Scientist: The target is a glycosyl hydrolase from an unclassified Streptomyces, possibly just one domain of it.

Target sequence: MVAAAKAAAAAGTNYIGNDSLLGLGVMHIQDGVYTQGSYDAVLPADSYTNGVFGWANAAGWYLGPGYCSAQLRSDDGGVTWHPQNPNLGPGQHFIGSTTDYVVAMYRC

Starting binder: MTSFEVFALFSAKVEKLLAKLSKSKNRREKRAVLKKILKALEEFEAEMAKAVASGSDPDPAEANLRLLFNRVKRASQARLEEILEAEQ

The two are predicted to dock like this:
């Protein structure tokens, strides 16, 4: 089952959705292993990690120099979304393995 | 149009359509309004893509609005899907 935003169908999973027009660097966690670089893949606009990559768990996202993000968190499988303040700057941004996020990247 | 003007225009349009949705009386009316919401969001995405292509990078307020608009899009898609399934 490889459909975007289907985290509610599998307990113990999460996703990151890219709500921006730019590709978003995303980090994978599989069997307790984190990325060895800054990110593992580039998530296309309007895509989800559990859709296009089939990831059970996403570890977070990466913002290159000069990029920032606004983000929403969901703790109920994408039913309700909560803004997360403050906006984040460059670097790796880690999240819980069962917490869903959607991220809008912008130049700052 | 600048990215700000695109957001201002489509915020007003989407707000009016959401109000119309809340006042709709039956599944046929809801379906029609939901389709208009999704079409408006498609037009918004096209206009924003043009603004970005011309060098108008989104700022923080525009990033937050895009997050909200995408949540409206996903909710509208889900509601429309439910209506179509119930009619089949």
């Amino acid at each position: 089952m490889v459909a975007a935003a289907k985290a509610a169908a599998a307990a113990g999973t999460n996703y990151i959705g890219n709500d921006s027009l730019l590709g978003l660097g995303v980090m994978h966690i599989q069997d307790g292993v984190y990325t060895q670089g800054s990110y593992d893949a580039v998530l296309p606009a309007d895509s989800y990690t559990n859709g296009v990559f089939g990831w059970a768990n996403a570890a977070g996202w990466y913002l290159g120099p000069g990029y920032c993000s606004a983000q929403l968190r969901s703790d109920d499988g994408g039913v309700t979304w909560h803004p997360q303040n403050p906006n984040l700057g460059p670097g790796q941004h880690f999240i819980g393995s069962t917490t869903d996020y959607v991220v809008a990247m912008y130049r700052c | 149009m600048t990215s700000f003007e695109v957001f201002a225009l489509f915020s007003a349009k989407v707000e009016k359509l959401l109000a119309k949705l809340s006042k709709s009386k039956n599944r046929r009316e809801k379906r029609a309004v939901l389709k208009k919401i999704l079409k408006a969001l498609e037009e918004f995405e096209a206009e924003m893509a043009k603004a970005v292509a011309s060098g108008s990078d989104p700022d923080p307020a525009e990033a937050n609005l895009r997050l909200l608009f995408n949540r409206v899009k996903r909710a509208s898609q889900a509601r429309l899907e439910e209506i179509l399934e119930a009619e089949q």

Every structure and binding effect here is a computational prediction rather than a laboratory measurement.

In the first trial, which direction does binding move with F10Y, D59N and V72A in the binder?

Colleague: Nowhere; predicted binding stays about flat, and the starting design remains the incumbent. Binder positions 10, in helix 1, and 72, in helix 3, have no lasting target contact before or after. Residue 59 only grazes target Y106, whether acid or amide. Binder R74 gains a hydrogen bond to target Y48, without evident benefit.

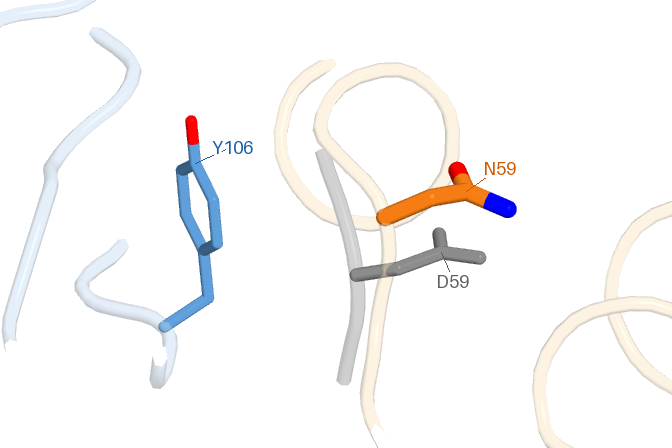
D59N beside target Y106, with the old side chain gray, the new one orange and target residues blue. Only one of the repeated predictions is pictured each time, with dashes for its possible hydrogen bonds; the discussion ignores those that don't recur across predictions.

Scientist: Would A49S, D57N and P60G disrupt binding?

Colleague: Yes, predicted binding is weaker, so they are dropped. Binder A49, in helix 2, and D57, in a loop, are off the interface, but P60, early in helix 3, rests against target Y106. The variant has no reliable bound arrangement. Glycine may cost both that contact and proline's rigidity, though it isn't tested alone.

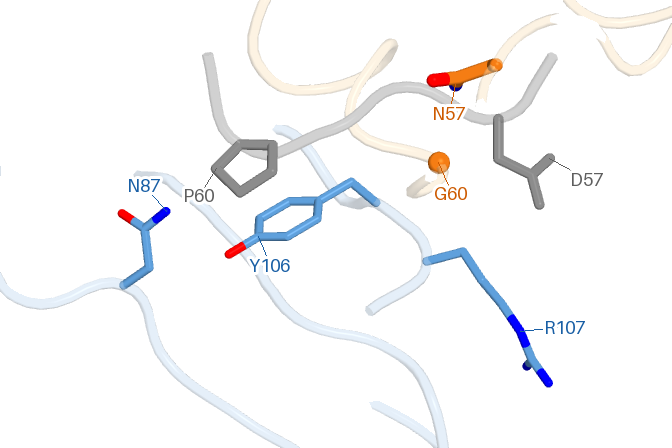
P60G and D57N laid onto the earlier pose, with target N87, Y106 and R107.

Scientist: Is the variant with N64R, L67Q and R74P better, worse or the same as the incumbent?

Colleague: Worse in prediction, with no dependable pose, so the incumbent stays. Binder L67 nestles among target D19, A70, Q71, L72, V102, V103 and A104, a largely nonpolar patch that should suit glutamine poorly. Binder N64 and R74 only skim the target, but proline at 74 could also distort helix 3.

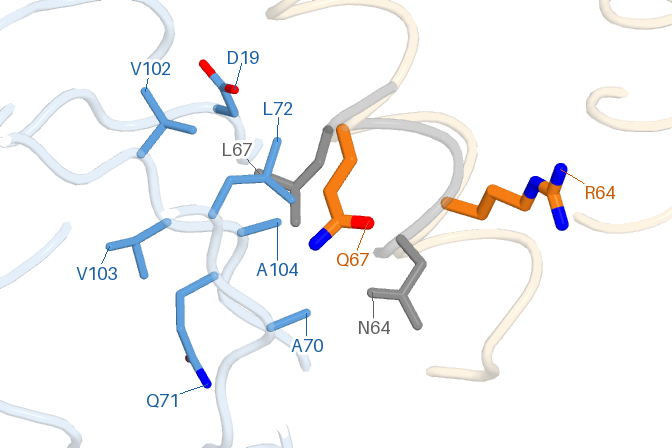
L67Q and N64R laid onto the earlier pose, with target D19, A70, L72, V102 and A104.

Scientist: With F10Y, D57N and P60E, is binding tightened or loosened?

Colleague: Tightened greatly, by the look of the prediction, and this becomes the incumbent. Binder E60 keeps proline's contact with target Y106 and adds a hydrogen bond to target N87, whose amide can donate to a carboxylate. Binder A63 now meets target A104, and binder R74 hydrogen-bonds to target Y48. Since positions 10 and 57 stay clear of the target, P60E is the likeliest contributor, though that is an inference.

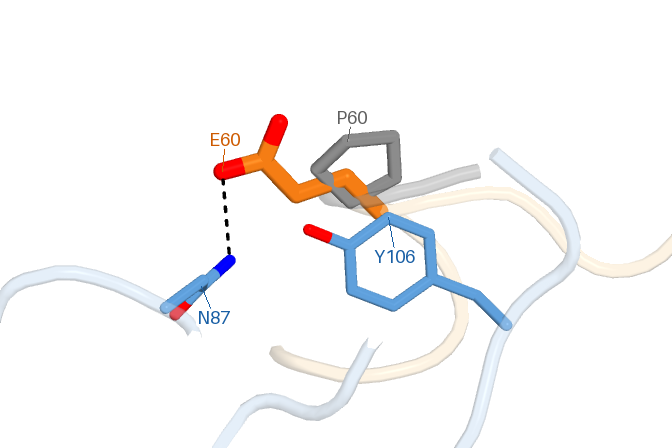
P60E with target N87 and Y106.

Scientist: Suppose L67I, N70R and R71K were introduced. What would happen to binding?

Colleague: It is predicted to weaken sharply, so none is kept. All sit on helix 3's binding face. Besides L67 in its patch, binder N70 hydrogen-bonds to target D19. Binder R71 forms a salt bridge with that aspartate, hydrogen-bonds to target Y48 and lies against target L72, W81 and V102. Lysine keeps the charge but lacks arginine's flat, multi-donor tip. With no trustworthy pose for the variant, the blame can't be divided.

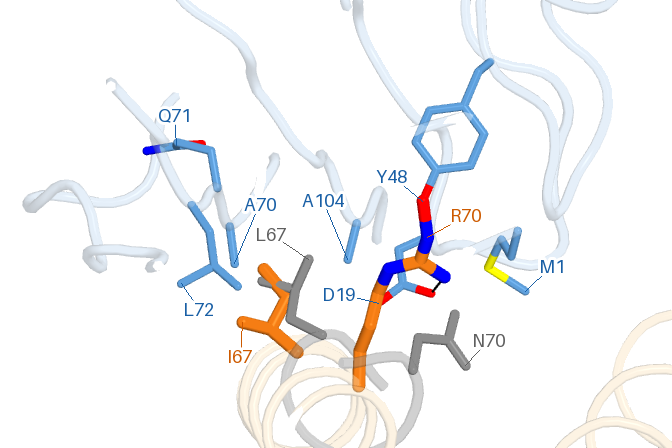
L67I and N70R with target D19, Y48, A70, L72 and A104.

Scientist: Do L67I, R74I and E82L do anything to binding at all?

Colleague: Yes, they greatly weaken predicted binding, leave the pose uncertain and are discarded. Binder E82 is off the interface, but isoleucine at 74 cannot supply arginine's hydrogen bond to target Y48. L67I also recurs: isoleucine branches next to the backbone and may fit the patch poorly despite being just as hydrophobic as leucine.

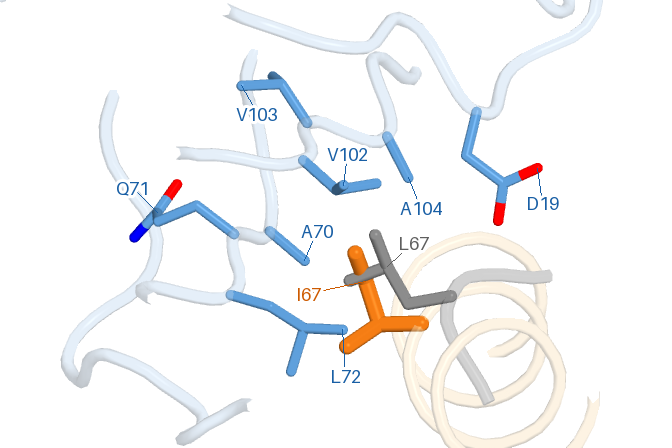
L67I among target D19, A70, Q71, L72, V102, V103 and A104.

Scientist: Which way does binding move with N64G, R66G and R74K?

Colleague: Far downward in the prediction, so the incumbent holds. Binder R66 hydrogen-bonds to the backbone of target D19, leans on target L21 and pairs with target D46. Glycine offers none of that, and placing it at both 64 and 66 probably destabilizes helix 3. Lysine at 74 might also miss target Y48, but no credible pose emerges to check.

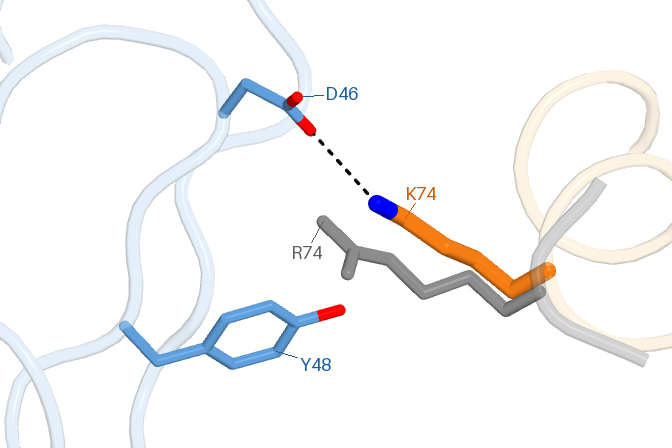
R74K with target D46 and Y48.

Scientist: Would E60R, R66H and A78T disrupt binding?

Colleague: Yes, predicted binding is badly disrupted, and they are set aside. E60R reverses the charge of the binder residue that hydrogen-bonds to target N87. Histidine at 66 is shorter than arginine and mostly neutral, so it would hardly preserve the salt bridge to target D46. Binder A78 merely brushes target M1. These are inferences, as the variant's placement is unresolved.

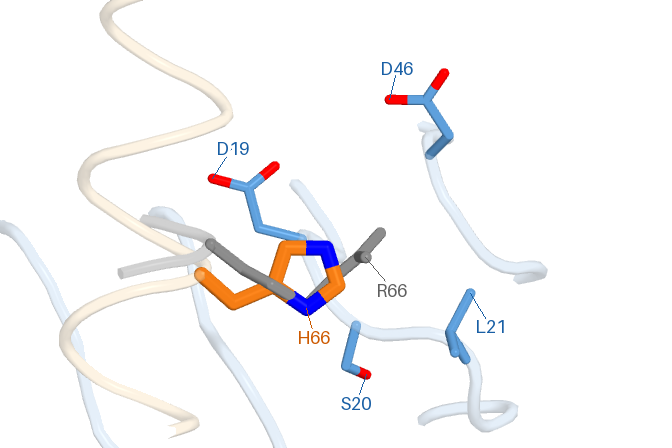
R66H with target D19, S20, L21 and D46.

Scientist: Is the D59S, E60R and E82Q variant better, worse or the same?

Colleague: Much worse as modelled, without a convincing pose, so nothing carries forward. Binder D59 only grazes target Y106, and E82 has no stable contact. That points toward E60R, shared with the previous trial: arginine cannot accept a hydrogen bond from target N87 as glutamate can.

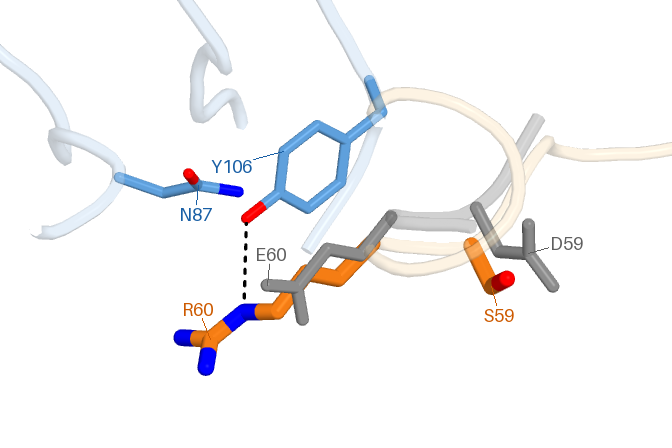
E60R and D59S with target N87 and Y106.

Scientist: With F7L, E43K and N57D, is binding tightened or loosened?

Colleague: Tightened, the prediction suggests, giving a new incumbent. Restored to aspartate, binder loop residue 57 now rests against target R107, and neighboring binder P58 reaches target L22. An acid near arginine is plausibly favorable, though no salt bridge appears. Binder positions 7 and 43 have no persistent contact in either form, but could contribute indirectly.

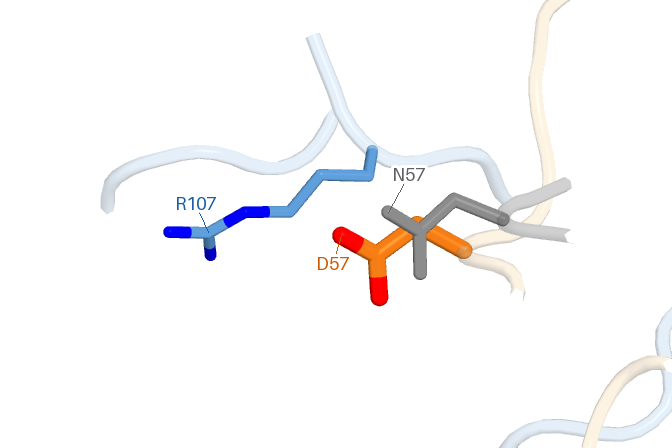
N57D with target R107.

Scientist: Suppose V52I, A63S and R66Y went in. What would happen?

Colleague: Binding would probably weaken a great deal, so they are dropped. Yet contacts are added. Binder I52 reaches target L22 as well as L21. Binder S63 trades alanine's packing on target A104 for a hydrogen bond to its backbone. Binder Y66 retains target D19 and L21, adds S20 and hydrogen-bonds to D46. Meanwhile, binder L67 loses target Q71 and V103, and binder R74 stops packing against target Y48. The larger side chains may ease helix 3 out of its seat.

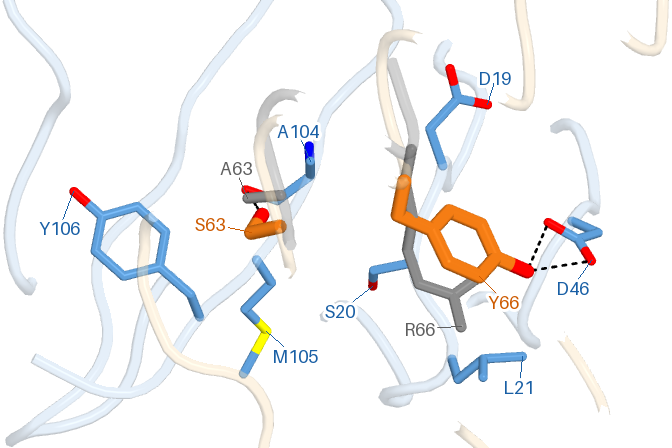
R66Y and A63S with target D19, L21, D46, A104 and Y106.

Scientist: Do E60Y, A63W and E82V do anything to binding?

Colleague: Yes, the computed binding is far weaker, and the incumbent stays. Binder A63 fits closely against target A104 and Y106, where tryptophan probably has no room. Tyrosine at 60 also replaces the carboxylate that engages target N87, while position 82 lies outside the interface. No reliable pose shows which matters more.

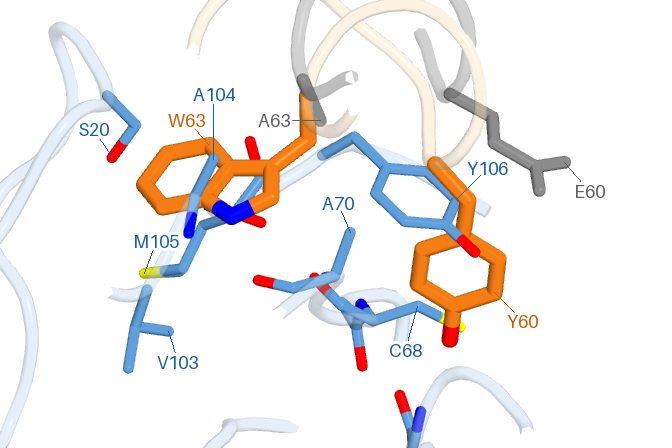
A63W and E60Y laid onto the earlier pose, with target Y67, A70, A104 and Y106.

Scientist: Which direction does binding move with D57Q, P58D and K73V?

Colleague: Steeply downward, as predicted, so none is retained. Binder P58, at the start of helix 3, contacts target L22 and Y106 and makes a backbone-to-backbone hydrogen bond with target R107. Aspartate there only just reaches R107, and binder Q57 loses hold of it. Position 73 makes no contact either way, but binder R74 stops packing against target Y48. Proline's rigid, nonpolar ring may help position this end of the helix.

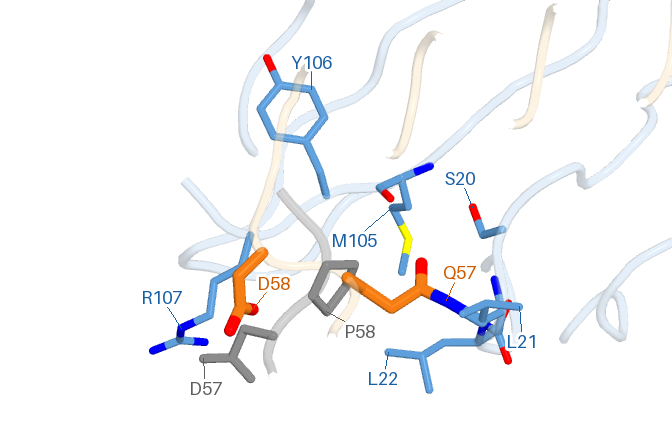
P58D and D57Q with target L22, Y106 and R107.

Scientist: Would F4Y, L9K and N70R disrupt binding?

Colleague: Yes, predicted binding falls, and they are left out. Binder positions 4 and 9 stay off the target. Where N70 hydrogen-bonds to target D19, R70 forms a salt bridge, also bonding to target Y48 and lying against target L72, W81 and V102. But that largely duplicates binder R71's role. R71 loses its salt bridge and shifts toward target P83, while binder L67 loses target V102 and V103. The arginines seem to compete for one site.

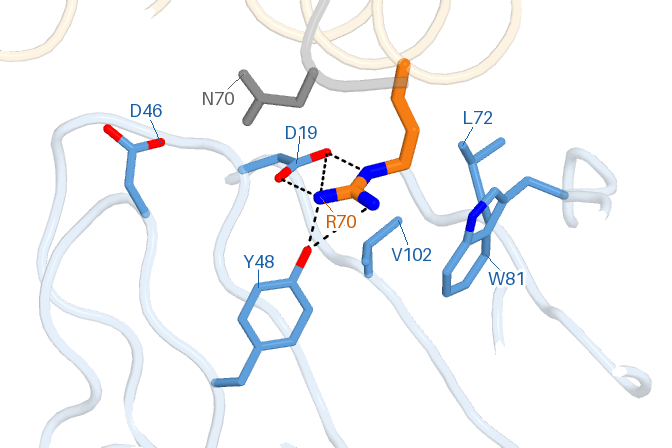
N70R with target D19, Y48, L72, W81 and V102.

Scientist: Is the R66W, R71W and E82Y variant better, worse or the same?

Colleague: Far worse in prediction, with no dependable pose, and it is discarded. Tryptophan cannot reproduce binder R71's salt bridge to target D19, and at 66 its rigid ring may crowd target D19 and L21, which arginine lies against. Both changes remove positive charge near an acid. Binder E82 has no contact to lose.

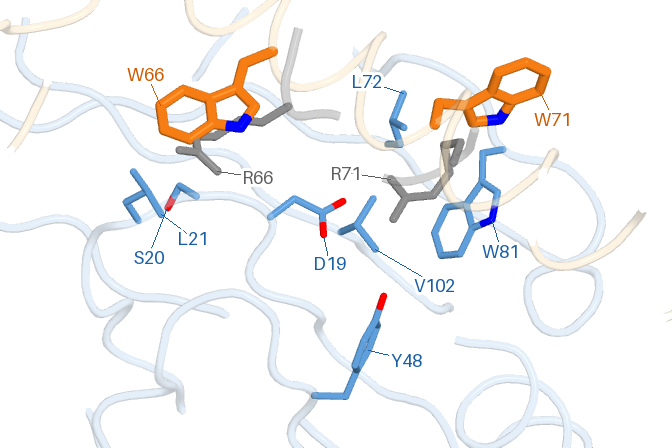
R71W and R66W with target D19, L21, L72, W81 and V102.

Scientist: With R31N, S54R and D57N, is binding tightened or loosened?

Colleague: Tightened greatly in the model, and this becomes the incumbent. The binder shifts, bringing its F4, in helix 1, against target P83, Q84 and N85. Binder V52 leaves target L21, and binder P58 loses target L22 and its backbone bond to R107. Residue 57 goes from resting on target R107 to skimming Y106, R107 and C108, while binder positions 31 and 54 remain off the target. The new helix 1 surface may account for the gain, but the contacts don't explain the shift. Position 57 has now changed both ways in improved designs, so neither residue is clearly preferred.

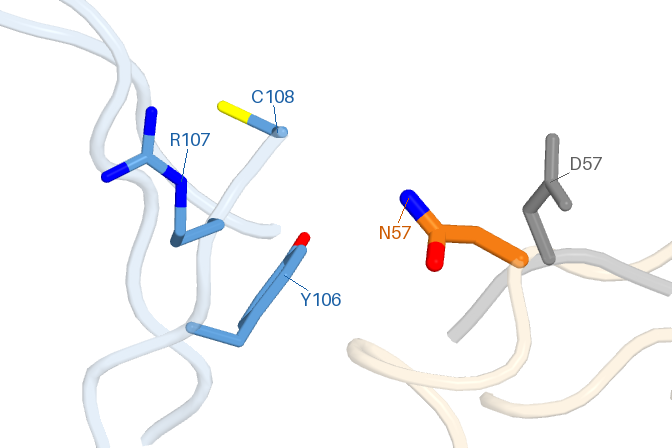
D57N with target Y106, R107 and C108, the old binder laid onto the new pose.

Scientist: Suppose A32K, A40L and K50R were introduced. What would happen?

Colleague: Probably little change in binding, so the incumbent stays. All lie in the binder's helix 2, and neither the old nor the new side chains engage the target.

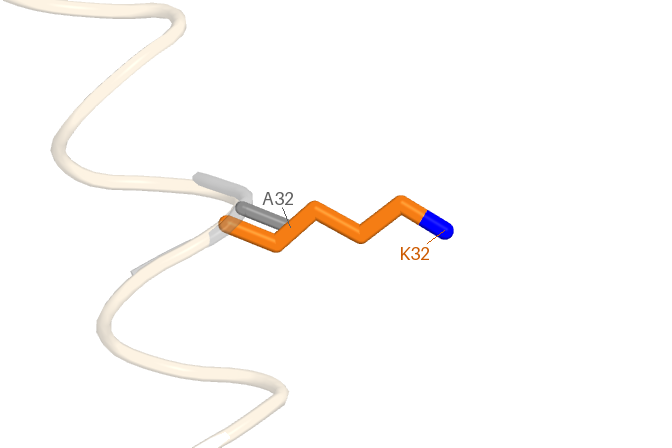
A32K, with no target residue close enough to be drawn.

Scientist: Which design is best overall?

Colleague: The one from the R31N, S54R and D57N trial, predicted to bind far better than the start, with a confidently modelled interface. Altogether it carries F7L, F10Y, R31N, E43K, S54R, D57N and P60E.

Final binder: MTSFEVLALYSAKVEKLLAKLSKSKNRREKNAVLKKILKALEKFEAEMAKAVARGSNPDEAEANLRLLFNRVKRASQARLEEILEAEQ

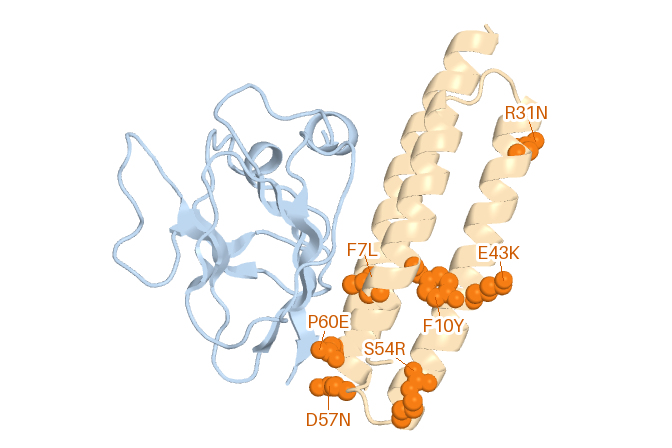
The final complex, target pale blue and binder pale orange, with side chains that differ from the start as orange spheres.

Scientist: What does this target want from a binder?

Colleague: The predictions favor helix 3 lying across the target's strands, with leucine at 67 in the patch around target A70, L72, V102 and A104. They favor small alanine at 63 against target A104 and Y106, and glutamate at 60 hydrogen-bonding to target N87 and Y106.

Around target D19, they favor a compact asparagine at binder position 70 and arginines at 66, 71 and 74. In the final pose, R66 bonds to D19's backbone, R74 supplies the salt bridge and bonds to target Y48, and R71 lies on target W81 and bonds to the backbone of target V79. Helix 1 adds another surface, with binder F4, L7 and S11 against target P83, and binder E15 bonding to the backbone of target W81.

Though substitutions are never tested singly, the predictions disfavor glycine or proline in the middle of helix 3, arginine at 60 or 70, bulk at 63, aromatic rings at 66 or 71, and isoleucine or glutamine at 67. Extra contacts seem a poor trade when they unseat L67.